User: The target is a DUF1902 domain-containing protein from Acetobacteraceae.

Target sequence: MTKFTIRAHWDTDARVWWAESEDVPGLVAEAETHEALIADLRMIVPELLMLNTPEVHHDRMIMSIISDQAEEVSYA

Starting nanobody, numbered sequentially along the chain: QVQLQESGGGLVQPGGSLRLSCAASGRTFIRHPMGWFRQAPGKGREFVASIYSAGSRTDYTDSVKGRFTISRDNAKNTMYLQMNNLKPEDTATYYCARIINIDVLDRPDAADHWGQGTQVTVSS

Here is the predicted structure of the unmutated complex.
């Protein structure tokens, strides 16, 4: 079993979620919603592992997605 | 499968402008970063510019910053390179590519699909 940690960040200026990972070589992904990002990652991550690390074979692969969104708040 | 086709190359005087287009087939275009690379005769292929899948992040090699602008229109599955203030050293075959490893843009294995290339010639 191999666990791949994916970090997702909300970009307030561009209004997209974007994802990166130290465990998945070459990963960058962007989507307008968190749901769309996760759906894309399910397709992109295995593809990148196959293309960029073809000498490594993983029997079971788990994405661990850590999402970070900072919001400013104020008193009413 | 991904198929990439460049267009827009040509002969131009120094200081001129060209706009390259890269048409991509398939919905996988919108999930991947895309990039432009170039190769002058007798030299290796070098990175020019990249753009992330939603178009919010871009990167450029130093020699083209401020002169070249990469963009994408995901609805049309098309990437563009606007090249302004062209110089003789910009003369090369320009390739669009689907990027699969953003960490190694100086290497050909950064991409898994390449276009056929379009010639840009800047005569001095």
């Amino acid at each position: 079993m191999t666990k791949f940690t994916i970090r997702a960040h909300w970009d307030t200026d561009a209004r997209v979620w974007w994802a990166e990972s130290e465990d998945v070589p070459g990963l960058v992904a962007e989507a307008e919603t968190h749901e769309a990002l996760i759906a894309d990652l399910r397709m992109i991550v295995p593809e990148l592992l196959m293309l960029n690390t073809p000498e490594v074979h993983h029997d079971r692969m788990i994405m661990s997605i850590i999402s970070d969104q900072a919001e400013e708040v104020s008193y009413a | 499968q991904v198929q990439l086709q460049e267009s827009g190359g040509g002969l131009v005087q120094p200081g001129g402008s060209l706009r390259l287009s890269c048409a991509a087939s398939g919905r996988t275009f919108i999930r991947h970063p895309m990039g432009w690379f170039r190769q002058a005769p007798g030299k290796g292929r070098e990175f020019v510019a990249s753009i992330y899948s939603a178009g919010s992040r871009t990167d450029y090699t130093d020699s083209v910053k401020g002169r070249f602008t990469i963009s994408r229109d995901n609805a049309k599955n098309t990437m563009y390179l606007q090249m302004n203030n062209l110089k003789p050293e910009d003369t090369a075959t320009y390739y669009c590519a689907r990027i699969i490893n953003i960490d190694v843009l100086d290497r050909p294995d950064a991409a898994d699909h390449w276009g056929q290339g379009t010639q840009v010639t800047v005569s001095s």

All structures and binding effects discussed here are computed predictions, not measurements.

The first candidate is R98Y, in the binder's CDR3. The starting design has no reliable pose, so Arg98 has no assignable contacts. Is the variant a tighter or a looser binder?

Model: Looser, by prediction, so the starting design remains the reference, the best so far. The variant has no reliable pose either, and contacts cannot explain the difference.

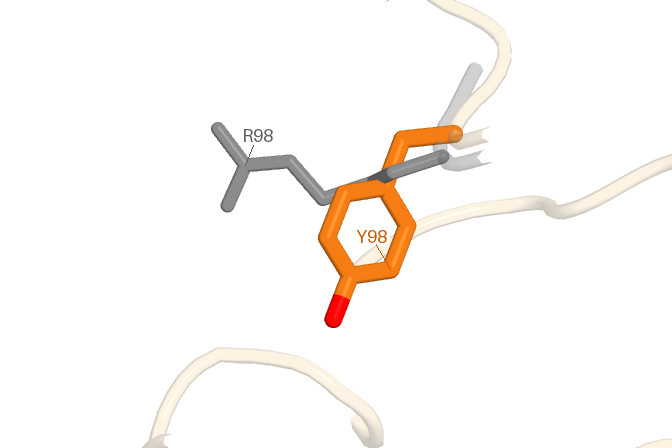
R98Y, with the old binder laid onto the new pose, shows the old side chain in gray and the new in orange; target residues, elsewhere blue, are too distant to draw. Here and below, any dashes link polar atoms that lie close in one sampled model; only those that persist from model to model count as bonds in the text.

User: R31L replaces Arg31 in CDR1, whose contacts are likewise unknown. Should it keep, gain or lose binding?

Model: It is predicted to gain binding and becomes the reference. A defined pose emerges, with Leu31 against the target's helical Asp40, Met43 and Ile44. A compact hydrophobic side chain probably suits the methionine and isoleucine better than a long, charged one.

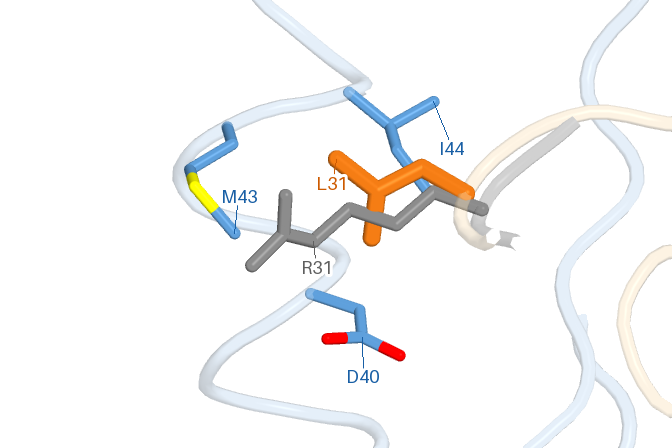
R31L is shown with the target's Asp40, Met43 and Ile44.

User: L31Y puts tyrosine in place of that leucine beside the target's Asp40, Met43 and Ile44. Verdict?

Model: Detrimental in the prediction, so Leu31 stays. The pose becomes uncertain again, perhaps because a rigid ring with a polar tip fits this patch poorly.

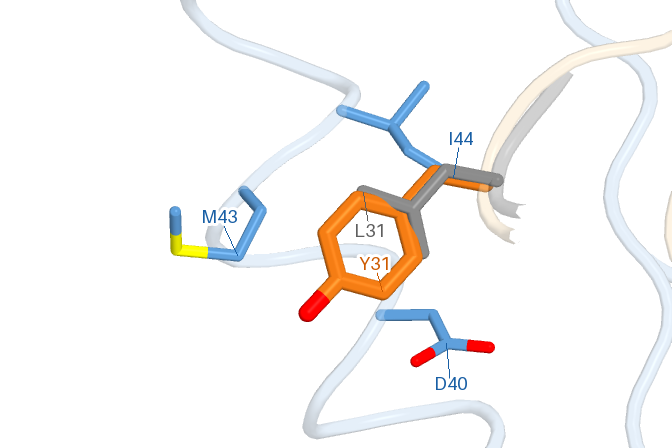
L31Y is shown with the target's Asp40, Met43 and Ile44.

User: In CDR3, Ile100 rests on the target's Leu48 and Leu51 and hydrogen-bonds through its backbone to Asn52, while binder Asn101 touches target Gly26. Is I100T/N101H expected to enhance or reduce affinity?

Model: It is expected to do neither, and neither mutation is kept. Thr100 preserves the isoleucine's contacts, His101 touches the target's Pro25, Gly26 and Asn52, and binder Asp112 settles against target Leu51. The added contacts may be worth little, or the mutations may offset each other.

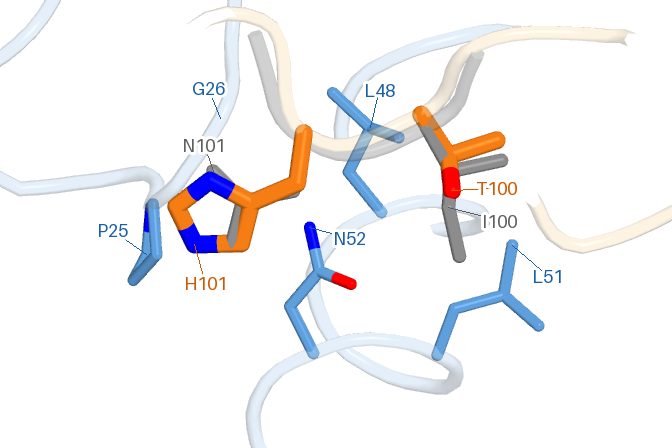
I100T/N101H is shown with the target's Pro25, Gly26, Leu48, Leu51 and Asn52.

User: Arg57 in CDR2 forms salt bridges with the target's Asp11 and Glu30 and lies against its Trp18. Is R57S a gain or a loss for binding?

Model: A large predicted loss, so the reference stands. No dependable pose remains. Serine has neither the charge to pair with these acidic strand residues nor the length to cover the tryptophan, which likely explains the drop.

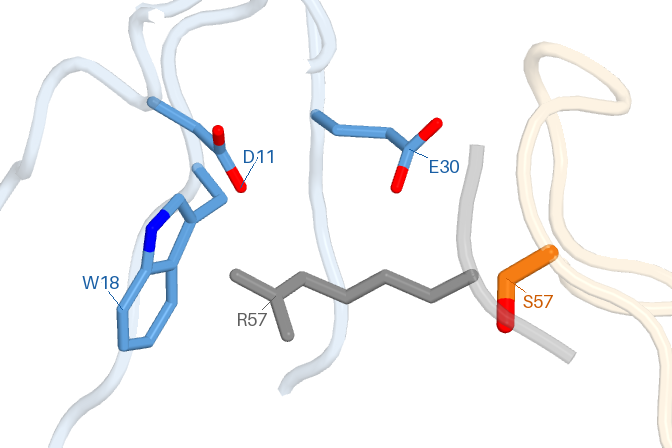
R57S is shown with the target's Asp11, Trp18 and Glu30.

User: I100P changes the CDR3 isoleucine that contacts the target's Leu48 and Leu51 and bonds through its backbone to Asn52. Tighter or looser than the reference?

Model: Far looser, as modelled, and Ile100 stays. The variant cannot be placed with confidence. Proline lacks an amide hydrogen and restricts the backbone, so it may break that bond or distort the loop, whereas threonine leaves the backbone chemistry intact.

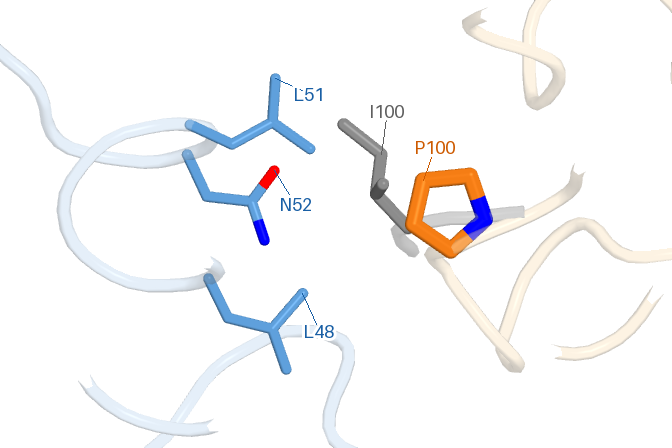
I100P is shown with the target's Leu48, Leu51 and Asn52.

User: Ser53 in CDR2 hydrogen-bonds to the backbone of target Glu30. Does S53W keep, gain or lose binding?

Model: It is expected to lose a great deal of binding and is dropped. Its pose is unresolved. Tryptophan removes the bonding hydroxyl and probably crowds a spot where CDR2 runs close to the target's strand.

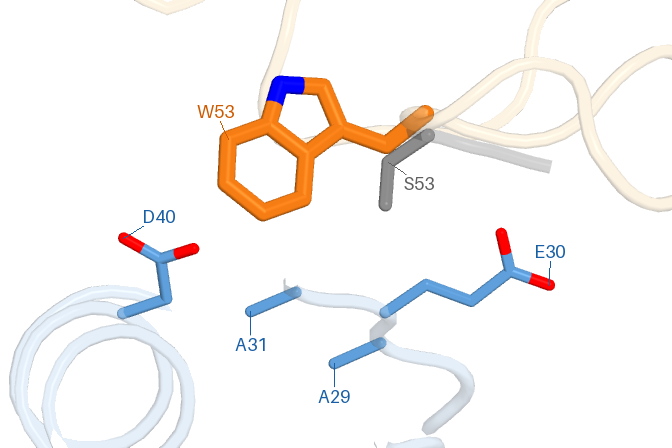
S53W is shown with the target's Ala29, Glu30, Ala31 and Asp40.

User: In the reference's CDR3, Arg98 forms a salt bridge with target Glu47, and Ile100 meets the target's Leu48, Leu51 and Asn52. Verdict on R98K/I100T?

Model: Computed to be detrimental, so neither is kept. There is no trustworthy pose. Because Thr100 is tolerated alongside His101, suspicion falls on lysine, which keeps the charge but lacks arginine's reach and bonding geometry. Neither mutation is tested alone, however.

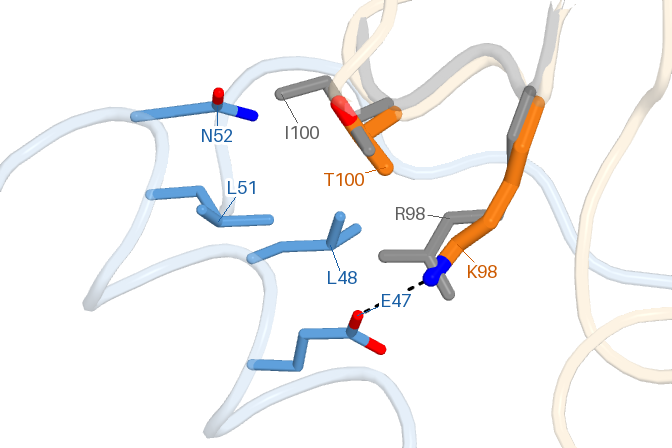
R98K/I100T is shown with the target's Glu47, Leu48, Leu51 and Asn52.

User: Ile102 in CDR3 sits against target Val28. Is I102L expected to enhance or reduce affinity?

Model: It is expected to reduce it, leaving the reference unchanged. The binder's placement becomes uncertain. Leucine is the same size but branches farther from the backbone, so shape seems to matter here as well as hydrophobicity.

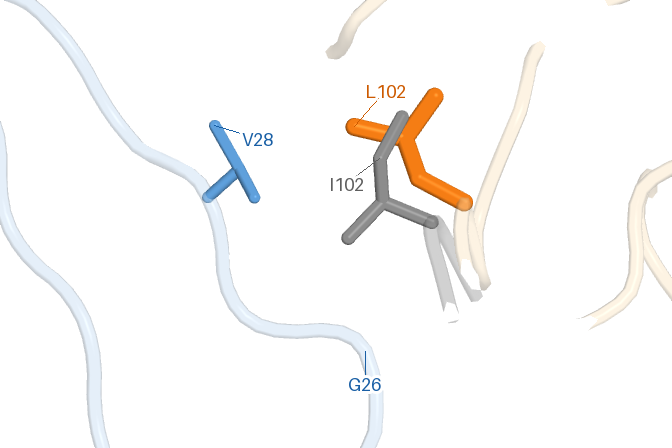
I102L is shown with the target's Gly26 and Val28.

User: Asp112 in CDR3 only grazes target Leu51. Is D112K a gain or a loss?

Model: A large loss in the prediction, so Asp112 stays. No clear pose survives, and so slight a contact does not explain why. Reversing the charge might disturb the conformation of CDR3 itself.

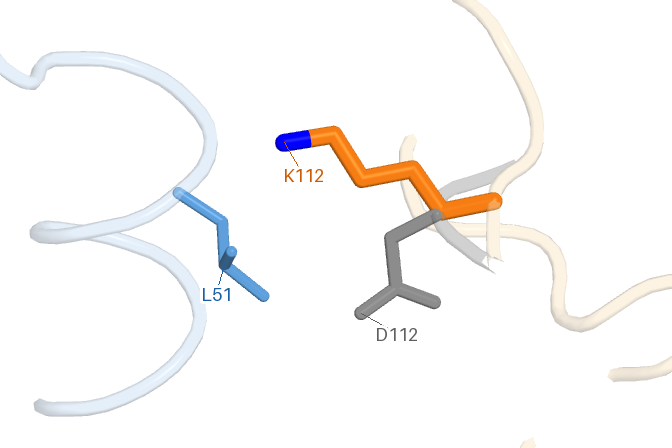
D112K is shown with the target's Leu51, the variant laid onto the earlier design's pose.

User: Y52T/I102D changes Tyr52 in CDR2, which lies on the target's Val28 and Glu30, and Ile102 in CDR3, which touches the same valine. Tighter or looser?

Model: Predicted to be much looser, and both are discarded. The complex has no settled arrangement. Losing the ring and putting a charge beside target Val28 could each spoil hydrophobic packing, but their shares cannot be separated.

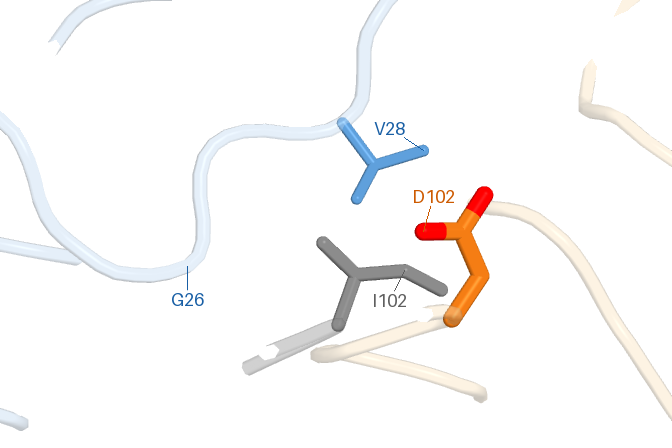
I102D is shown with the target's Gly26 and Val28.

User: Leu31 in CDR1 contacts the target's Asp40, Met43 and Ile44, while Asp103 in CDR3 just brushes target Gly26. Does L31M/D103S keep, gain or lose binding?

Model: It is predicted to lose binding heavily, so the reference holds. No reliable pose is available to show why. Flexible methionine may fit less snugly than leucine, or the binder's aspartate may support its loop; either or both could be responsible.

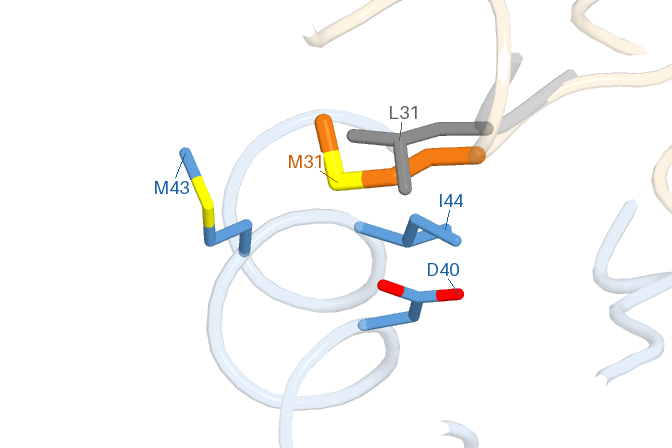
L31M is shown with the target's Asp40, Met43 and Ile44.

User: Y52W replaces the CDR2 tyrosine lying on the target's Val28 and Glu30. Verdict?

Model: Strongly beneficial, as modelled, and this becomes the reference, with Leu31 retained. Trp52 keeps both contacts and also reaches target Trp18, while binder Ile102 gains a backbone-to-backbone hydrogen bond with target Gly26. The larger ring probably covers the strand surface more fully and may help seat CDR3.

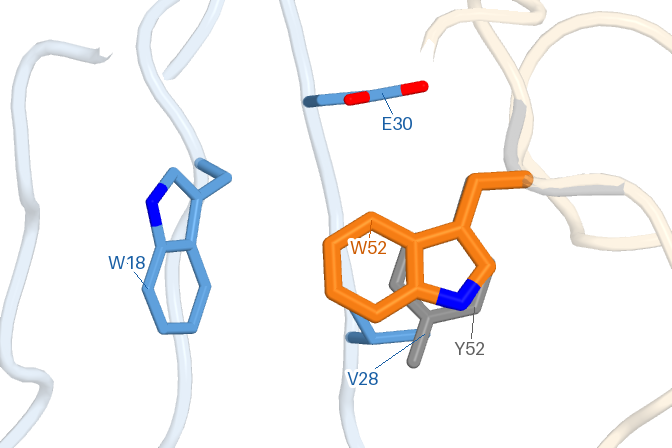
Y52W is shown with the target's Trp18, Val28 and Glu30.

User: Binder Ile102 now has that bond to target Gly26 as well as its contact with Val28. On this reference, is I102L expected to enhance or reduce affinity?

Model: It is again expected to reduce it, so Ile102 stays. Leu102 still touches target Val28, but the Gly26 bond disappears, as does the bond from binder Ser53 to the backbone of target Glu30. Isoleucine's branching may hold the loop in a shape that supports the surrounding interface.

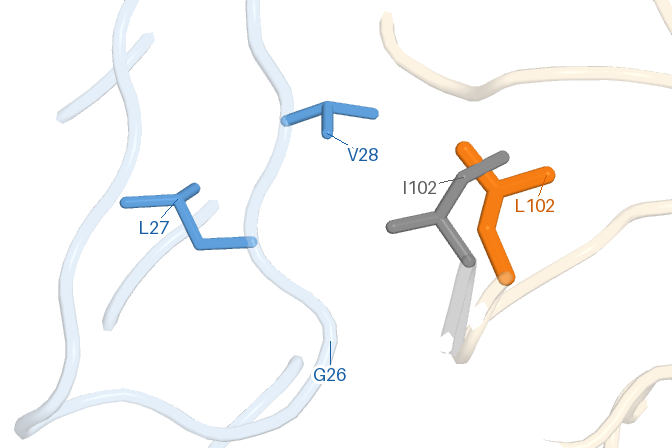
I102L is shown with the target's Gly26, Leu27 and Val28.

User: In CDR1, Ile30 makes no lasting target contact, and His32 hydrogen-bonds to target Glu47. Is I30S/H32Y a gain or a loss?

Model: A predicted gain, and both mutations join the reference. Tyr32 keeps the hydrogen bond and adds packing against the target's Ile44 and Leu48, while Ser30 still has no steady partner. A ring covering more of the helix is a plausible reason, though the serine's contribution cannot be separated out.

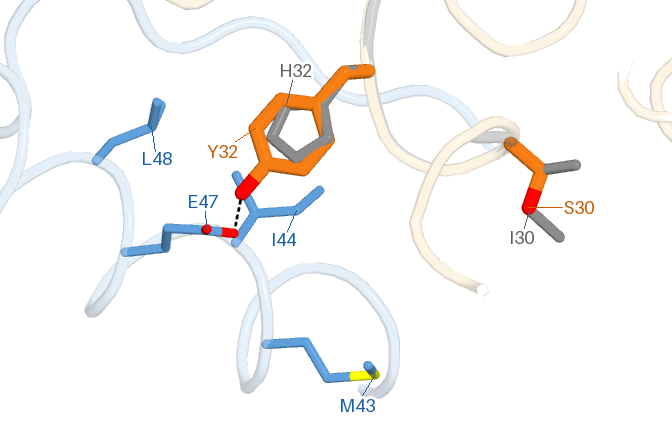
I30S/H32Y is shown with the target's Met43, Ile44, Glu47 and Leu48.

User: Ser56 in CDR2 hydrogen-bonds to target Glu30 through both backbone and side chain. Is S56R tighter or looser?

Model: Neither; predicted affinity about matches the reference, which keeps Ser56. Arg56 retains the backbone bond, lies against the target's Ala14, Val16, Glu30 and Glu32, and forms a salt bridge with Glu32. Binder Arg57 also gains a backbone bond to target Glu30. However, the serine's side-chain bond and the bond from binder Ile102 to target Gly26 are lost, so the changes may cancel.

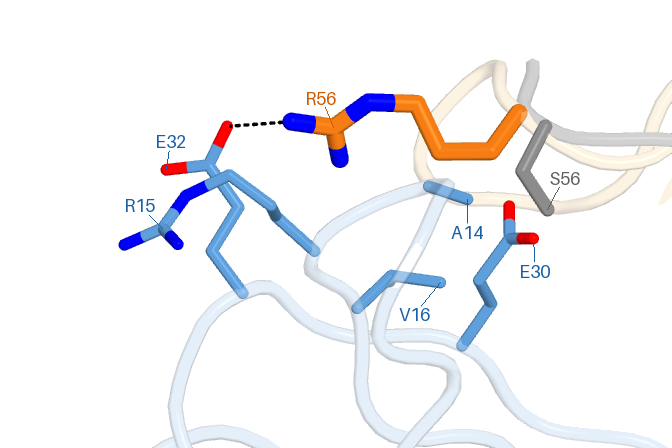
S56R is shown with the target's Ala14, Arg15, Val16, Glu30 and Glu32.

User: Which design is best overall?

Model: The one carrying I30S/R31L/H32Y/Y52W. It is predicted to bind far better than the start, with moderate confidence in its modelled interface.

Final sequence: QVQLQESGGGLVQPGGSLRLSCAASGRTFSLYPMGWFRQAPGKGREFVASIWSAGSRTDYTDSVKGRFTISRDNAKNTMYLQMNNLKPEDTATYYCARIINIDVLDRPDAADHWGQGTQVTVSS

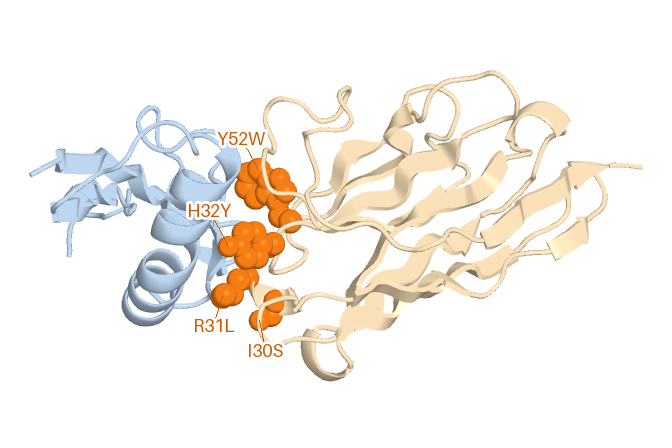
The whole final complex shows the target in pale blue and the binder in pale orange, with side chains that differ from the start as orange spheres.

User: What does this target want from a binder?

Model: Along the target's helix, the predictions favor hydrophobic packing combined with polar partners for its Glu47. The binder supplies a compact aliphatic Leu31, an aromatic Tyr32 that also hydrogen-bonds, and a positively charged Arg98. Binder position 100 suits a residue that covers the target's Leu48 and Leu51 while keeping a backbone bond to its Asn52.

On the target's strands and adjoining loop, they favor a large aromatic at binder position 52, over the target's Trp18 and Val28, and arginine at 57, paired with target Asp11. Isoleucine is preferred at binder position 102, and small residues at 53 to 56 suit the close approach to target Glu30, although 56 also tolerates arginine.

In the binder, the predictions argue against arginine or tyrosine at 31, a bulky ring at 53, serine at 57, tyrosine at 98, proline at 100, leucine at 102 and charge reversal at 112. Extra contacts alone do not ensure better predicted binding.